The binder, an antibody Fv, covers a patch of glutaredoxin made up of an exposed polar loop, the helix leading into it, and a neighboring strand and helix. All structures and binding effects described here come from modeling, and none has been checked by experiment.

Glutaredoxin sequence: MQPVEIYSSPLCGFCHAAKRLLKQKGVNFSEINVLAQPARKSEMLKRANGRHTVPQIFVGKTHVGGYDELSALERAGKLDALLGK

Starting Fv: VH: DVQLQESGPSLVKPSQTLSLTCSVTGDFSGVLYWSWIRKFPGNRLEYMGYVRVSGKAYYNPSLKSRISITRDTSKNQYYLDLNSVTTEDTATYYCANYYGDYWGQGTLVTVSA VL: DIVLTQSPATLSVTPGNSVSLSCRASQSVDLAFHWYQQKSHESPRLLIKYANELESGIPSRFSGSGSGTDFTLSINSVETEDFGMYFCQQLDENLRTFGGGTKLEIK

Co-folded model of the target and the binder:
Amino acid sequence: MQPVEIYSSPLCGFCHAAKRLLKQKGVNFSEINVLAQPARKSEMLKRANGRHTVPQIFVGKTHVGGYDELSALERAGKLDALLGK
Amino acid sequence: DVQLQESGPSLVKPSQTLSLTCSVTGDFSGVLYWSWIRKFPGNRLEYMGYVRVSGKAYYNPSLKSRISITRDTSKNQYYLDLNSVTTEDTATYYCANYYGDYWGQGTLVTVSA
Amino acid sequence: DIVLTQSPATLSVTPGNSVSLSCRASQSVDLAFHWYQQKSHESPRLLIKYANELESGIPSRFSGSGSGTDFTLSINSVETEDFGMYFCQQLDENLRTFGGGTKLEIK
Repeated sequence: MQPVEIYSSPLCGFCHAAKRLLKQKGVNFSEINVLAQPARKSEMLKRANGRHTVPQIFVGKTHVGGYDELSALERAGKLDALLGK
Repeated sequence: DVQLQESGPSLVKPSQTLSLTCSVTGDFSGVLYWSWIRKFPGNRLEYMGYVRVSGKAYYNPSLKSRISITRDTSKNQYYLDLNSVTTEDTATYYCANYYGDYWGQGTLVTVSA
Repeated sequence: DIVLTQSPATLSVTPGNSVSLSCRASQSVDLAFHWYQQKSHESPRLLIKYANELESGIPSRFSGSGSGTDFTLSINSVETEDFGMYFCQQLDENLRTFGGGTKLEIK
């Protein structure tokens, strides 16, 4: 099972939607709150190749992107394979 | 490893649409974003745009009225359409992933009457 | 748009000597910045990511420095295989742009 990380902030609706989808898939994930830890925003910028908005979702070393990308993988039936299920 | 290959015509007439395909093979599970870049005669590179796995695309403003970048999720193929070409669109066209670590070999497209 | 200005346009060097290539951005890009090498008849190859991180498989004689607007690619003890074009790139998500390139050639 690949480790899952999400960069988020507390009032981000798409962040909540992404976390809800991951929970529905039975996936444990680490959450990085960029508002609570501002230094982690520059970390996100590097990992997301210049993107500065939340959410940013990573599965292992793969940069998925935000909720739109996560949900597109689920609708295409490709998310379980990426997760290693 | 991931392999990218551009395919399409090498010669296009002015005012026509240039259409290219990028085919992706190998272990591409970590490659979710696709870019098109071109190199003009004289070694100038231009980033044309990219498409995300969601289907959302982002385009160079100088091309926005003429460009479309799309994907076919069932074929692992990515497409460039550039409308209304002129001789100034003559270039070598590359597909690459968004992160810049995988590139196709490039395909020279000449626009001439 | 963020304009990247590379200098010099051409740099002649004898193998064994060290060189530095410059790239200046018209506004700050922080560390969202890459360096590429392109040899004749080849595709671009990523050398340095995020201004100062060496890409896997690239020789350690290459290094990058800078942040914000002023960036430098350094090649310590140039080898004959290093001759070719070098491009900088900034990574703004709305429009990525390349510099005009520096040609590294044998003196």

Numbering is sequential along each chain. Binder residues are marked heavy or light, and unmarked residues belong to the target. Each step mutates the running best and is compared with it.

## Step 1: heavy G30I

Heavy G30, in CDR-H1, only grazes T62. Once heavy G30I is introduced, the Fv is predicted to become a weaker binder. The variant has no reliable pose, so the contacts leave the loss unexplained, and the mutation is dropped.

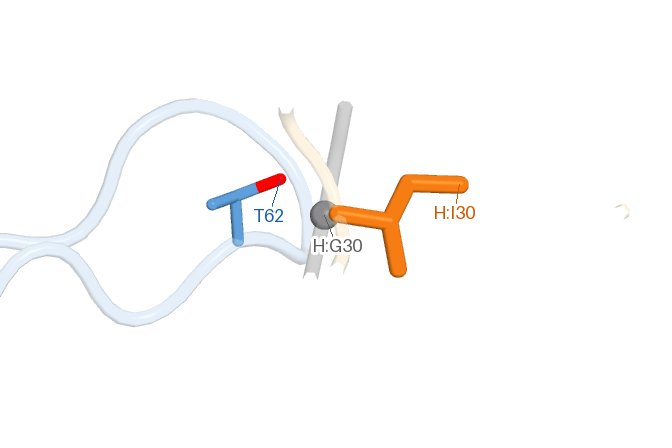
Heavy G30I beside T62, with the old side chain in gray, the new one in orange and the target in blue. In every panel, a dashed line is a polar contact in that particular model; the text follows the consensus of the predictions, so the two can differ.

## Step 2: heavy L32Y and Y98F, light Y50V and L91V

Heavy L32 rests against T62 and V64, and heavy Y98 against N49. Light Y50 lies on K46 and hydrogen-bonds to its backbone and to N49, while light L91 brushes N49 and G50. Computationally, the set is predicted to weaken binding and is discarded. No dependable pose emerges, and no single mutation can be blamed.

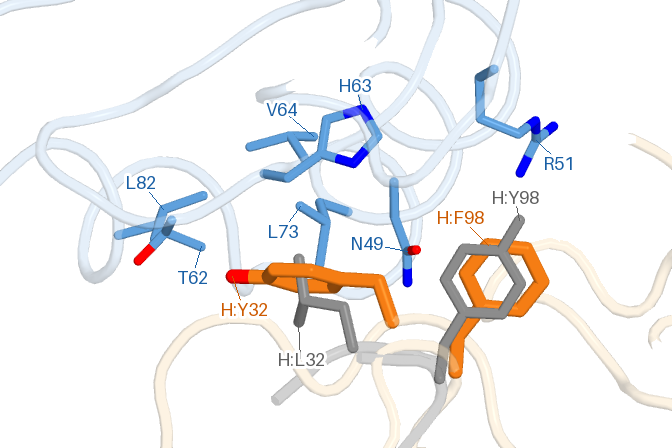
Heavy L32Y and Y98F, with target residues including N49, T62 and V64.

## Step 3: heavy Y33L

Heavy Y33, in CDR-H1, lies against R51 and hydrogen-bonds to it and to the V64 backbone. If tested, heavy Y33L should come out behind the running best, which stays. Its placement is uncertain, but leucine plausibly suffers from offering R51 no polar partner.

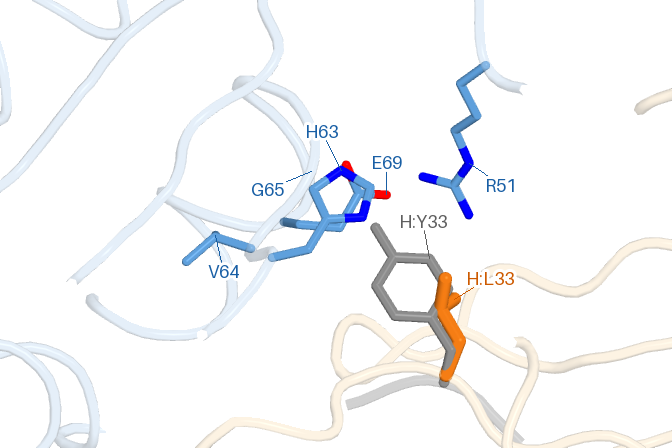
Heavy Y33L laid onto the earlier design's pose, near R51, H63 and V64.

## Step 4: light Y50R

Light Y50, in CDR-L2, bridges K46 and N49. With light Y50R introduced, weaker binding is expected, so tyrosine remains. The model cannot place the variant confidently. Losing the ring that lies along the lysine is one possible cause.

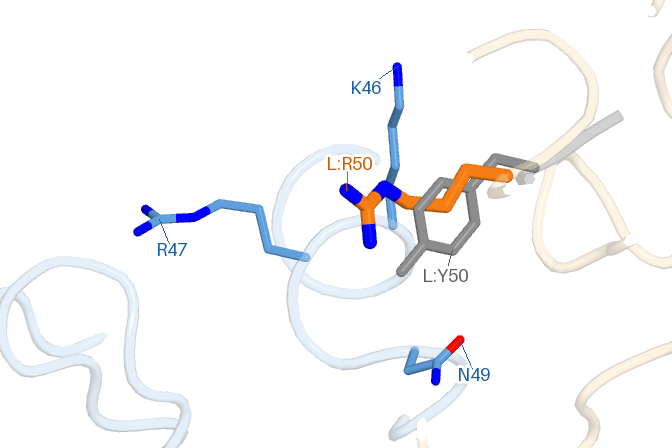
Light Y50R with K46, R47 and N49.

## Step 5: heavy Y58V, light L31E and A32L

None of the original residues, in CDR-H2 and CDR-L1, touches the target consistently. The calculations predict that the set strengthens binding, and it becomes the running best. Light L32 now reaches G50, while the other two still make no stable contact. The larger side chain may fill a gap beside the loop, although its contribution is not isolated.

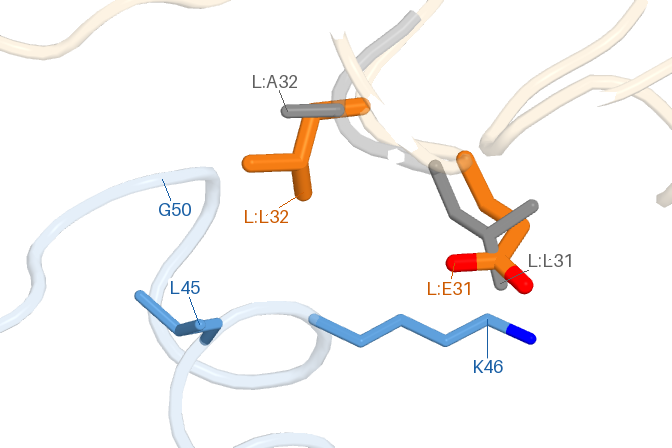
Light A32L and L31E with L45, K46 and G50.

## Step 6: heavy R52Y

Heavy R52, in CDR-H2, forms a salt bridge with E69 and lies against R51 despite their like charges. In a test, heavy R52Y should fall far behind the running best, and it is rejected. No trustworthy pose is found. The salt bridge probably outweighs any repulsion from R51.

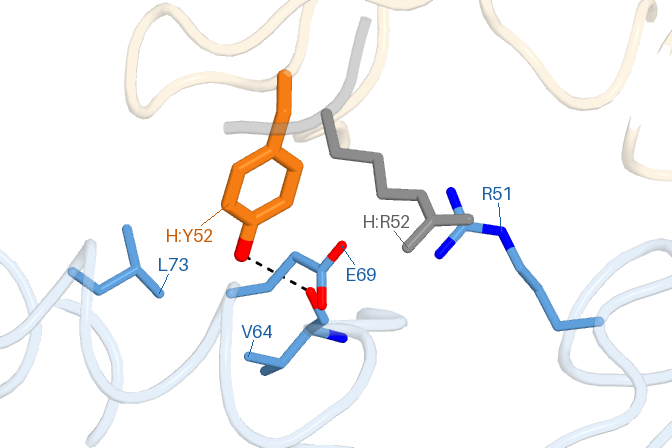
Heavy R52Y with R51, V64, E69 and L73.

## Step 7: light L91T

Light L91, in CDR-L3, makes only glancing contact with N49 and G50. Once light L91T is introduced, the modeled Fv binds more tightly, and the mutation is kept. Threonine sits against N49 and hydrogen-bonds to it, suggesting that a small hydroxyl side chain suits this amide. Elsewhere, light L32 meets N49, and hydrogen bonds appear from heavy Y99 to the R47 backbone and from light D92 to H52.

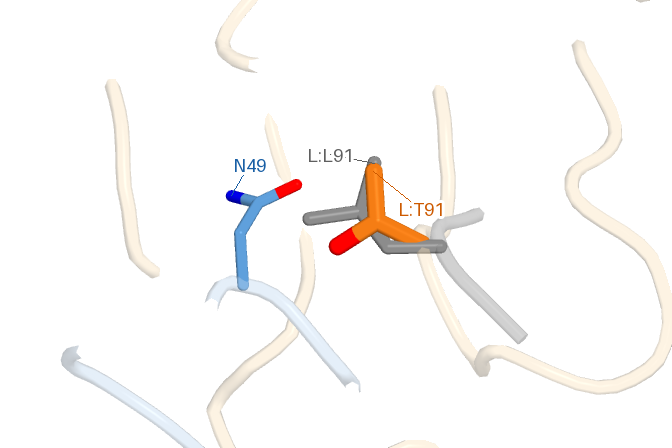
Light L91T with N49.

## Step 8: heavy Y33W and Y99F, light Y50D and R96I

All four original residues form hydrogen bonds: heavy Y33 with R51 and the V64 backbone, heavy Y99 with H63 and the R47 backbone, light Y50 with N49 and the K46 backbone, and light R96 with N49. The set is predicted to weaken binding greatly and is dropped. The pose is unresolved, but disturbing so many polar contacts together is a likely cause.

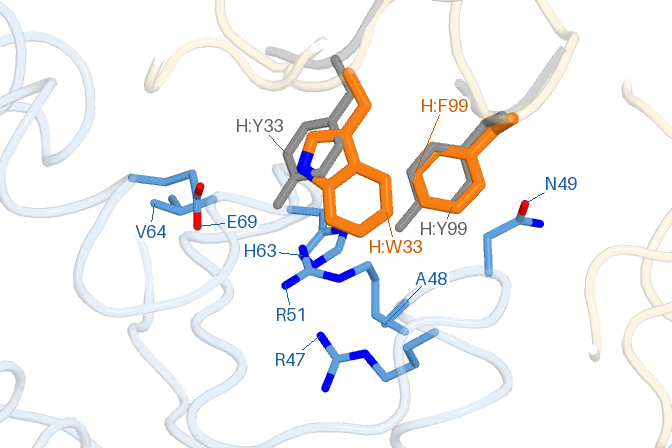
Heavy Y33W and Y99F laid onto the earlier design's pose, near R47, N49, R51 and H63.

## Step 9: heavy Y33F and S54R, light Y50F

Heavy Y33 and light Y50 make the bonds just described, and heavy S54 touches D68 and hydrogen-bonds to E69. If tested, the variant should trail the running best, so it is set aside. Both phenylalanines touch the target without hydrogen bonds. Heavy R54 bonds to S71 but approaches the like-charged R75, and its CDR-H2 neighbors shift their contacts toward D68. The lost hydroxyls or this rearrangement could be responsible.

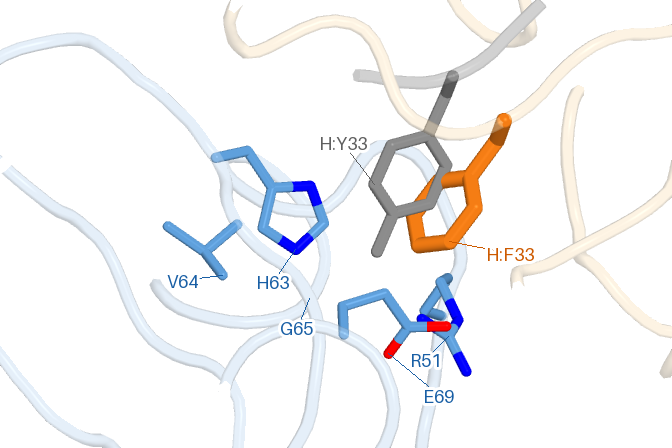
Heavy Y33F with R51, H63, V64, G65 and E69.

## Step 10: heavy G30L, Y50F, Y98F and Y99F

Heavy G30 skims T62, and heavy Y50 skims R51. In CDR-H3, heavy Y98 hydrogen-bonds to the N49 backbone, and heavy Y99 to H63 and the R47 backbone. With these mutations, the Fv is predicted to become a much weaker binder, and none is kept. The CDR-H3 rings stay against N49 but lose their hydrogen bonds, while light D92 loses its bond to H52 and light R96 one to N49. Ring packing alone seems insufficient, though the other two mutations may contribute.

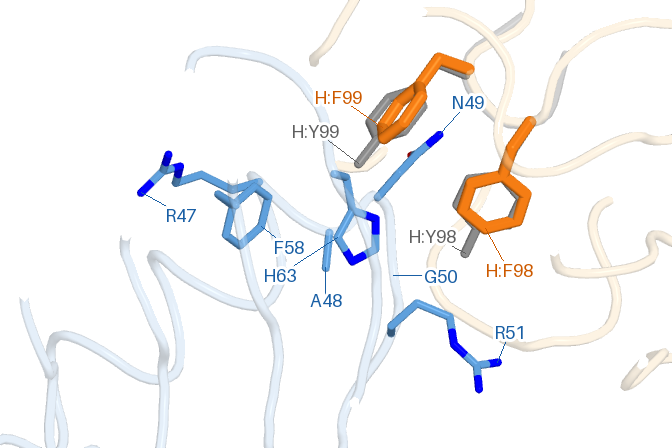
Heavy Y99F and Y98F, with target residues including R47, N49, R51 and H63.

## Step 11: light D92Y

Light D92, in CDR-L3, hydrogen-bonds to H52. In the calculations, light D92Y strengthens binding, and it is carried forward. The ring lies against L45 and H52, while its backbone bonds to H52. Light H34 gains a bond to N49, heavy Y98 gains one to the A48 backbone, and light E31 meets K46, although light L32 and light E93 give up contacts. The benefit probably comes from covering more nonpolar surface.

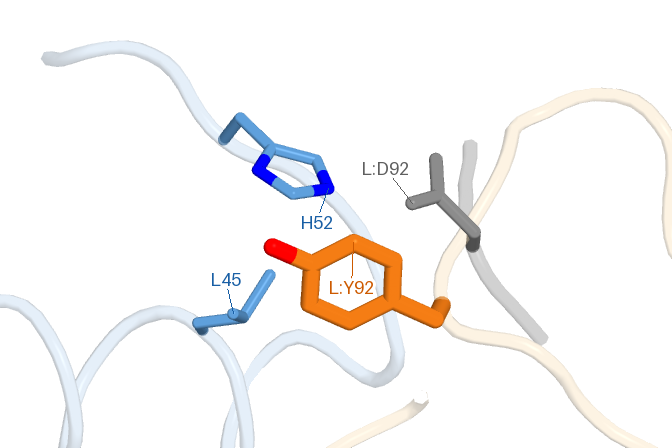
Light D92Y with L45 and H52.

## Step 12: heavy Y50W

Heavy Y50, in CDR-H2, now hydrogen-bonds to R51. If tested, heavy Y50W should finish behind the running best, so tyrosine stays. Tryptophan touches R51 without that bond, and heavy R52 loses contact with R51, perhaps crowded by the larger ring.

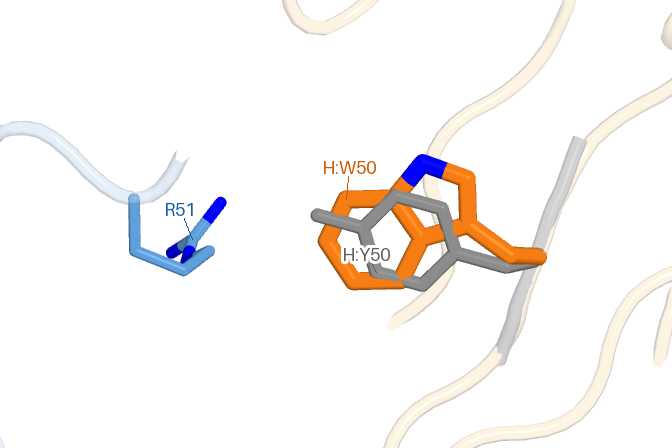
Heavy Y50W with R51.

## Step 13: heavy V53I

Heavy V53, in CDR-H2, sits against E69 and L73. Once heavy V53I is introduced, predicted binding is neither appreciably tighter nor weaker, and valine is retained. Isoleucine touches the same residues, so its extra carbon apparently adds little.

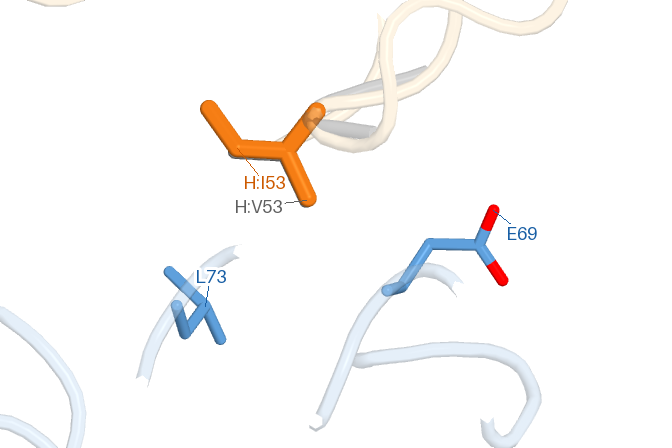
Heavy V53I with E69 and L73.

## Step 14: heavy F28D, G30I and Y33D, light D30N

Heavy Y33 now rests on H63 and V64 and bonds to the V64 backbone. Heavy F28 has no stable target contact, heavy G30 grazes T62, and light D30 grazes L45. The set is computed to strengthen binding and becomes the running best.

Heavy D33 forms a salt bridge with R51, which also gains packing and a hydrogen bond from heavy Y98, while light E31 loses a salt bridge to K46. The other new residues make little or no contact. Charge pairing with R51 is the likeliest explanation, though it is not isolated here. Heavy G30I, unfavorable alone in step 1, is carried along without evidence that it helps.

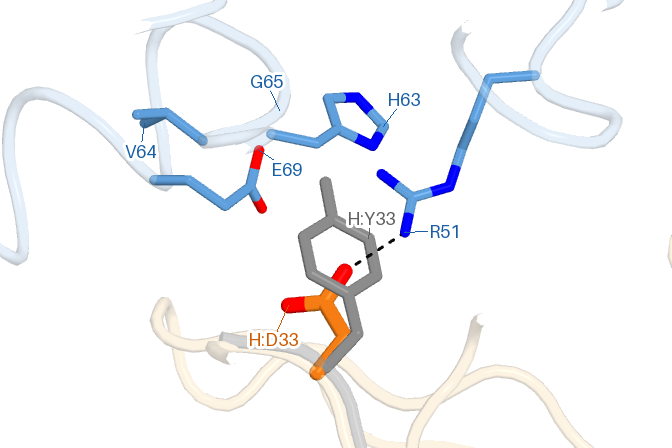
Heavy Y33D with R51, H63, V64, G65 and E69.

## Step 15: heavy D33R and Y98R, light R96S

Heavy D33 pairs with R51, heavy Y98 bonds to R51 and the A48 and N49 backbones, and light R96 bonds to the N49 backbone. If tested, the variant should land far behind the running best, and it is rejected. No credible pose results, but two new arginines near R51 would plausibly repel it.

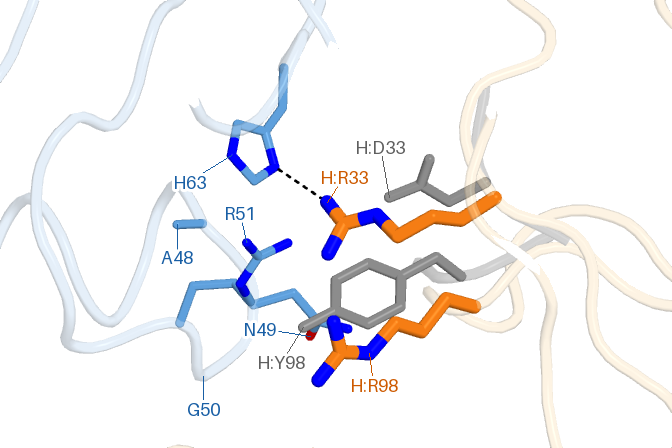
Heavy Y98R and D33R, with target residues including A48, N49 and R51.

## Step 16: heavy S29E and Y99L, light Y92N

Heavy S29 brushes T62 and L82, heavy Y99 spans R47, A48, N49 and H63, and light Y92 covers L45 and H52. Once these are mutated, much weaker binding is expected, and the set is dropped. Heavy E29 makes no stable contact, heavy L99 touches only N49, and light N92 keeps only the backbone bond to H52. Heavy Y98 also loses its bonds to A48 and R51. Removing both rings probably loosens the hold on the loop.

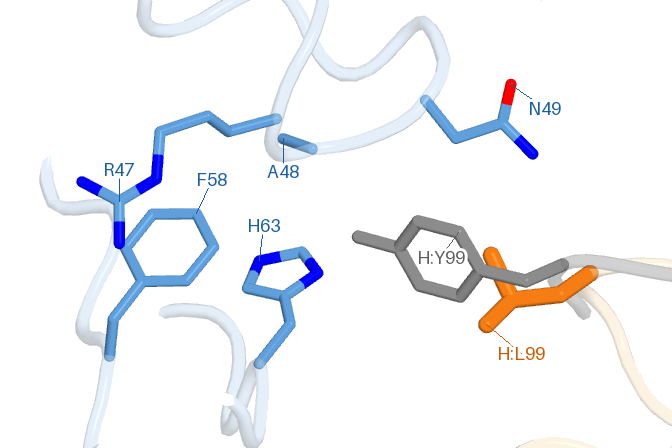
Heavy Y99L with R47, A48, N49, F58 and H63.

## Step 17: light Y50E

Light Y50 still lies along K46 and bonds to its backbone. Modeling predicts that light Y50E weakens binding sharply, so it is not kept. The pose is uncertain. Since arginine also fares poorly here, the site seems to prefer tyrosine's ring and hydroxyl over either charge, even beside a lysine.

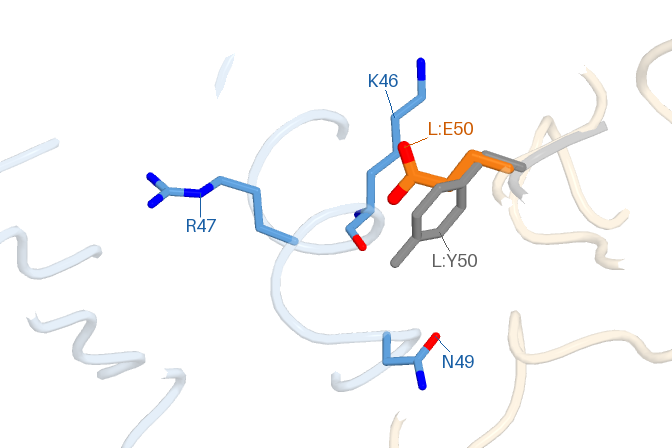
Light Y50E with K46, R47 and N49.

## Step 18: heavy D33G

Heavy D33 holds the salt bridge to R51. If tested, heavy D33G should come out far behind the running best, so aspartate stays. Glycine makes no lasting contact, heavy L32 leaves T62 and V64, and heavy V53 leaves L73. This single mutation supports an anchoring role for the aspartate, although glycine's flexibility may add to the loss.

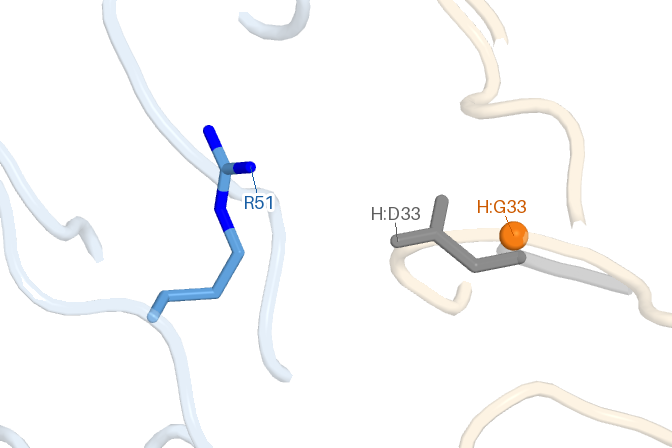
Heavy D33G with R51.

## The resulting design and the target's preferences

The overall best is the design from step 14, predicted to bind far better than the start. It carries heavy F28D, G30I, Y33D and Y58V, and light D30N, L31E, A32L, L91T and D92Y.

Final Fv: VH: DVQLQESGPSLVKPSQTLSLTCSVTGDDSIVLDWSWIRKFPGNRLEYMGYVRVSGKAVYNPSLKSRISITRDTSKNQYYLDLNSVTTEDTATYYCANYYGDYWGQGTLVTVSA VL: DIVLTQSPATLSVTPGNSVSLSCRASQSVNELFHWYQQKSHESPRLLIKYANELESGIPSRFSGSGSGTDFTLSINSVETEDFGMYFCQQTYENLRTFGGGTKLEIK

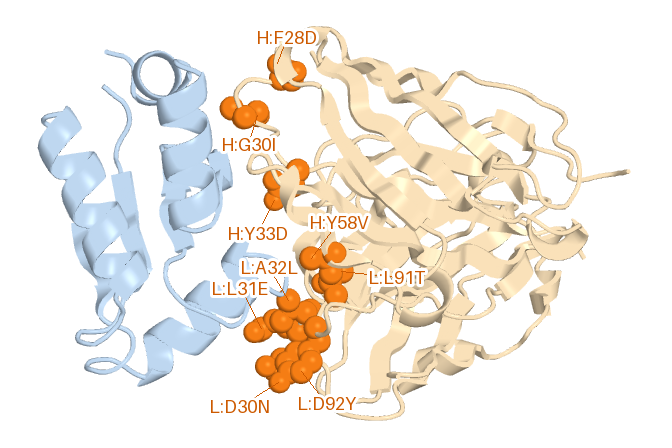
The final complex, with glutaredoxin in pale blue, the Fv in pale orange and side chains that differ from the start as orange spheres.

The predictions favor a binder that surrounds the loop from N49 to H52 with polar partners. R51 is best served by aspartate at heavy 33, supported by tyrosines at heavy 50 and heavy 98. N49 suits a small hydroxyl side chain at light 91, with further bonds from light H34 and light R96. Tyrosines at light 50, light 92 and heavy 99 cover K46, L45 with H52, and H63, respectively. On the acidic helix, heavy R52 and heavy K56 pair with E69 and D68, while aliphatic residues at heavy 32 and heavy 53 cover V64 and L73.

The predictions disfavor either charge at light 50, leucine or glycine at heavy 33, tryptophan at heavy 50 and tyrosine at heavy 52. With less certainty, because the mutations come in groups, they also argue against removing the hydroxyls of bonded tyrosines without supplying another polar partner, and against adding positive charge near R51.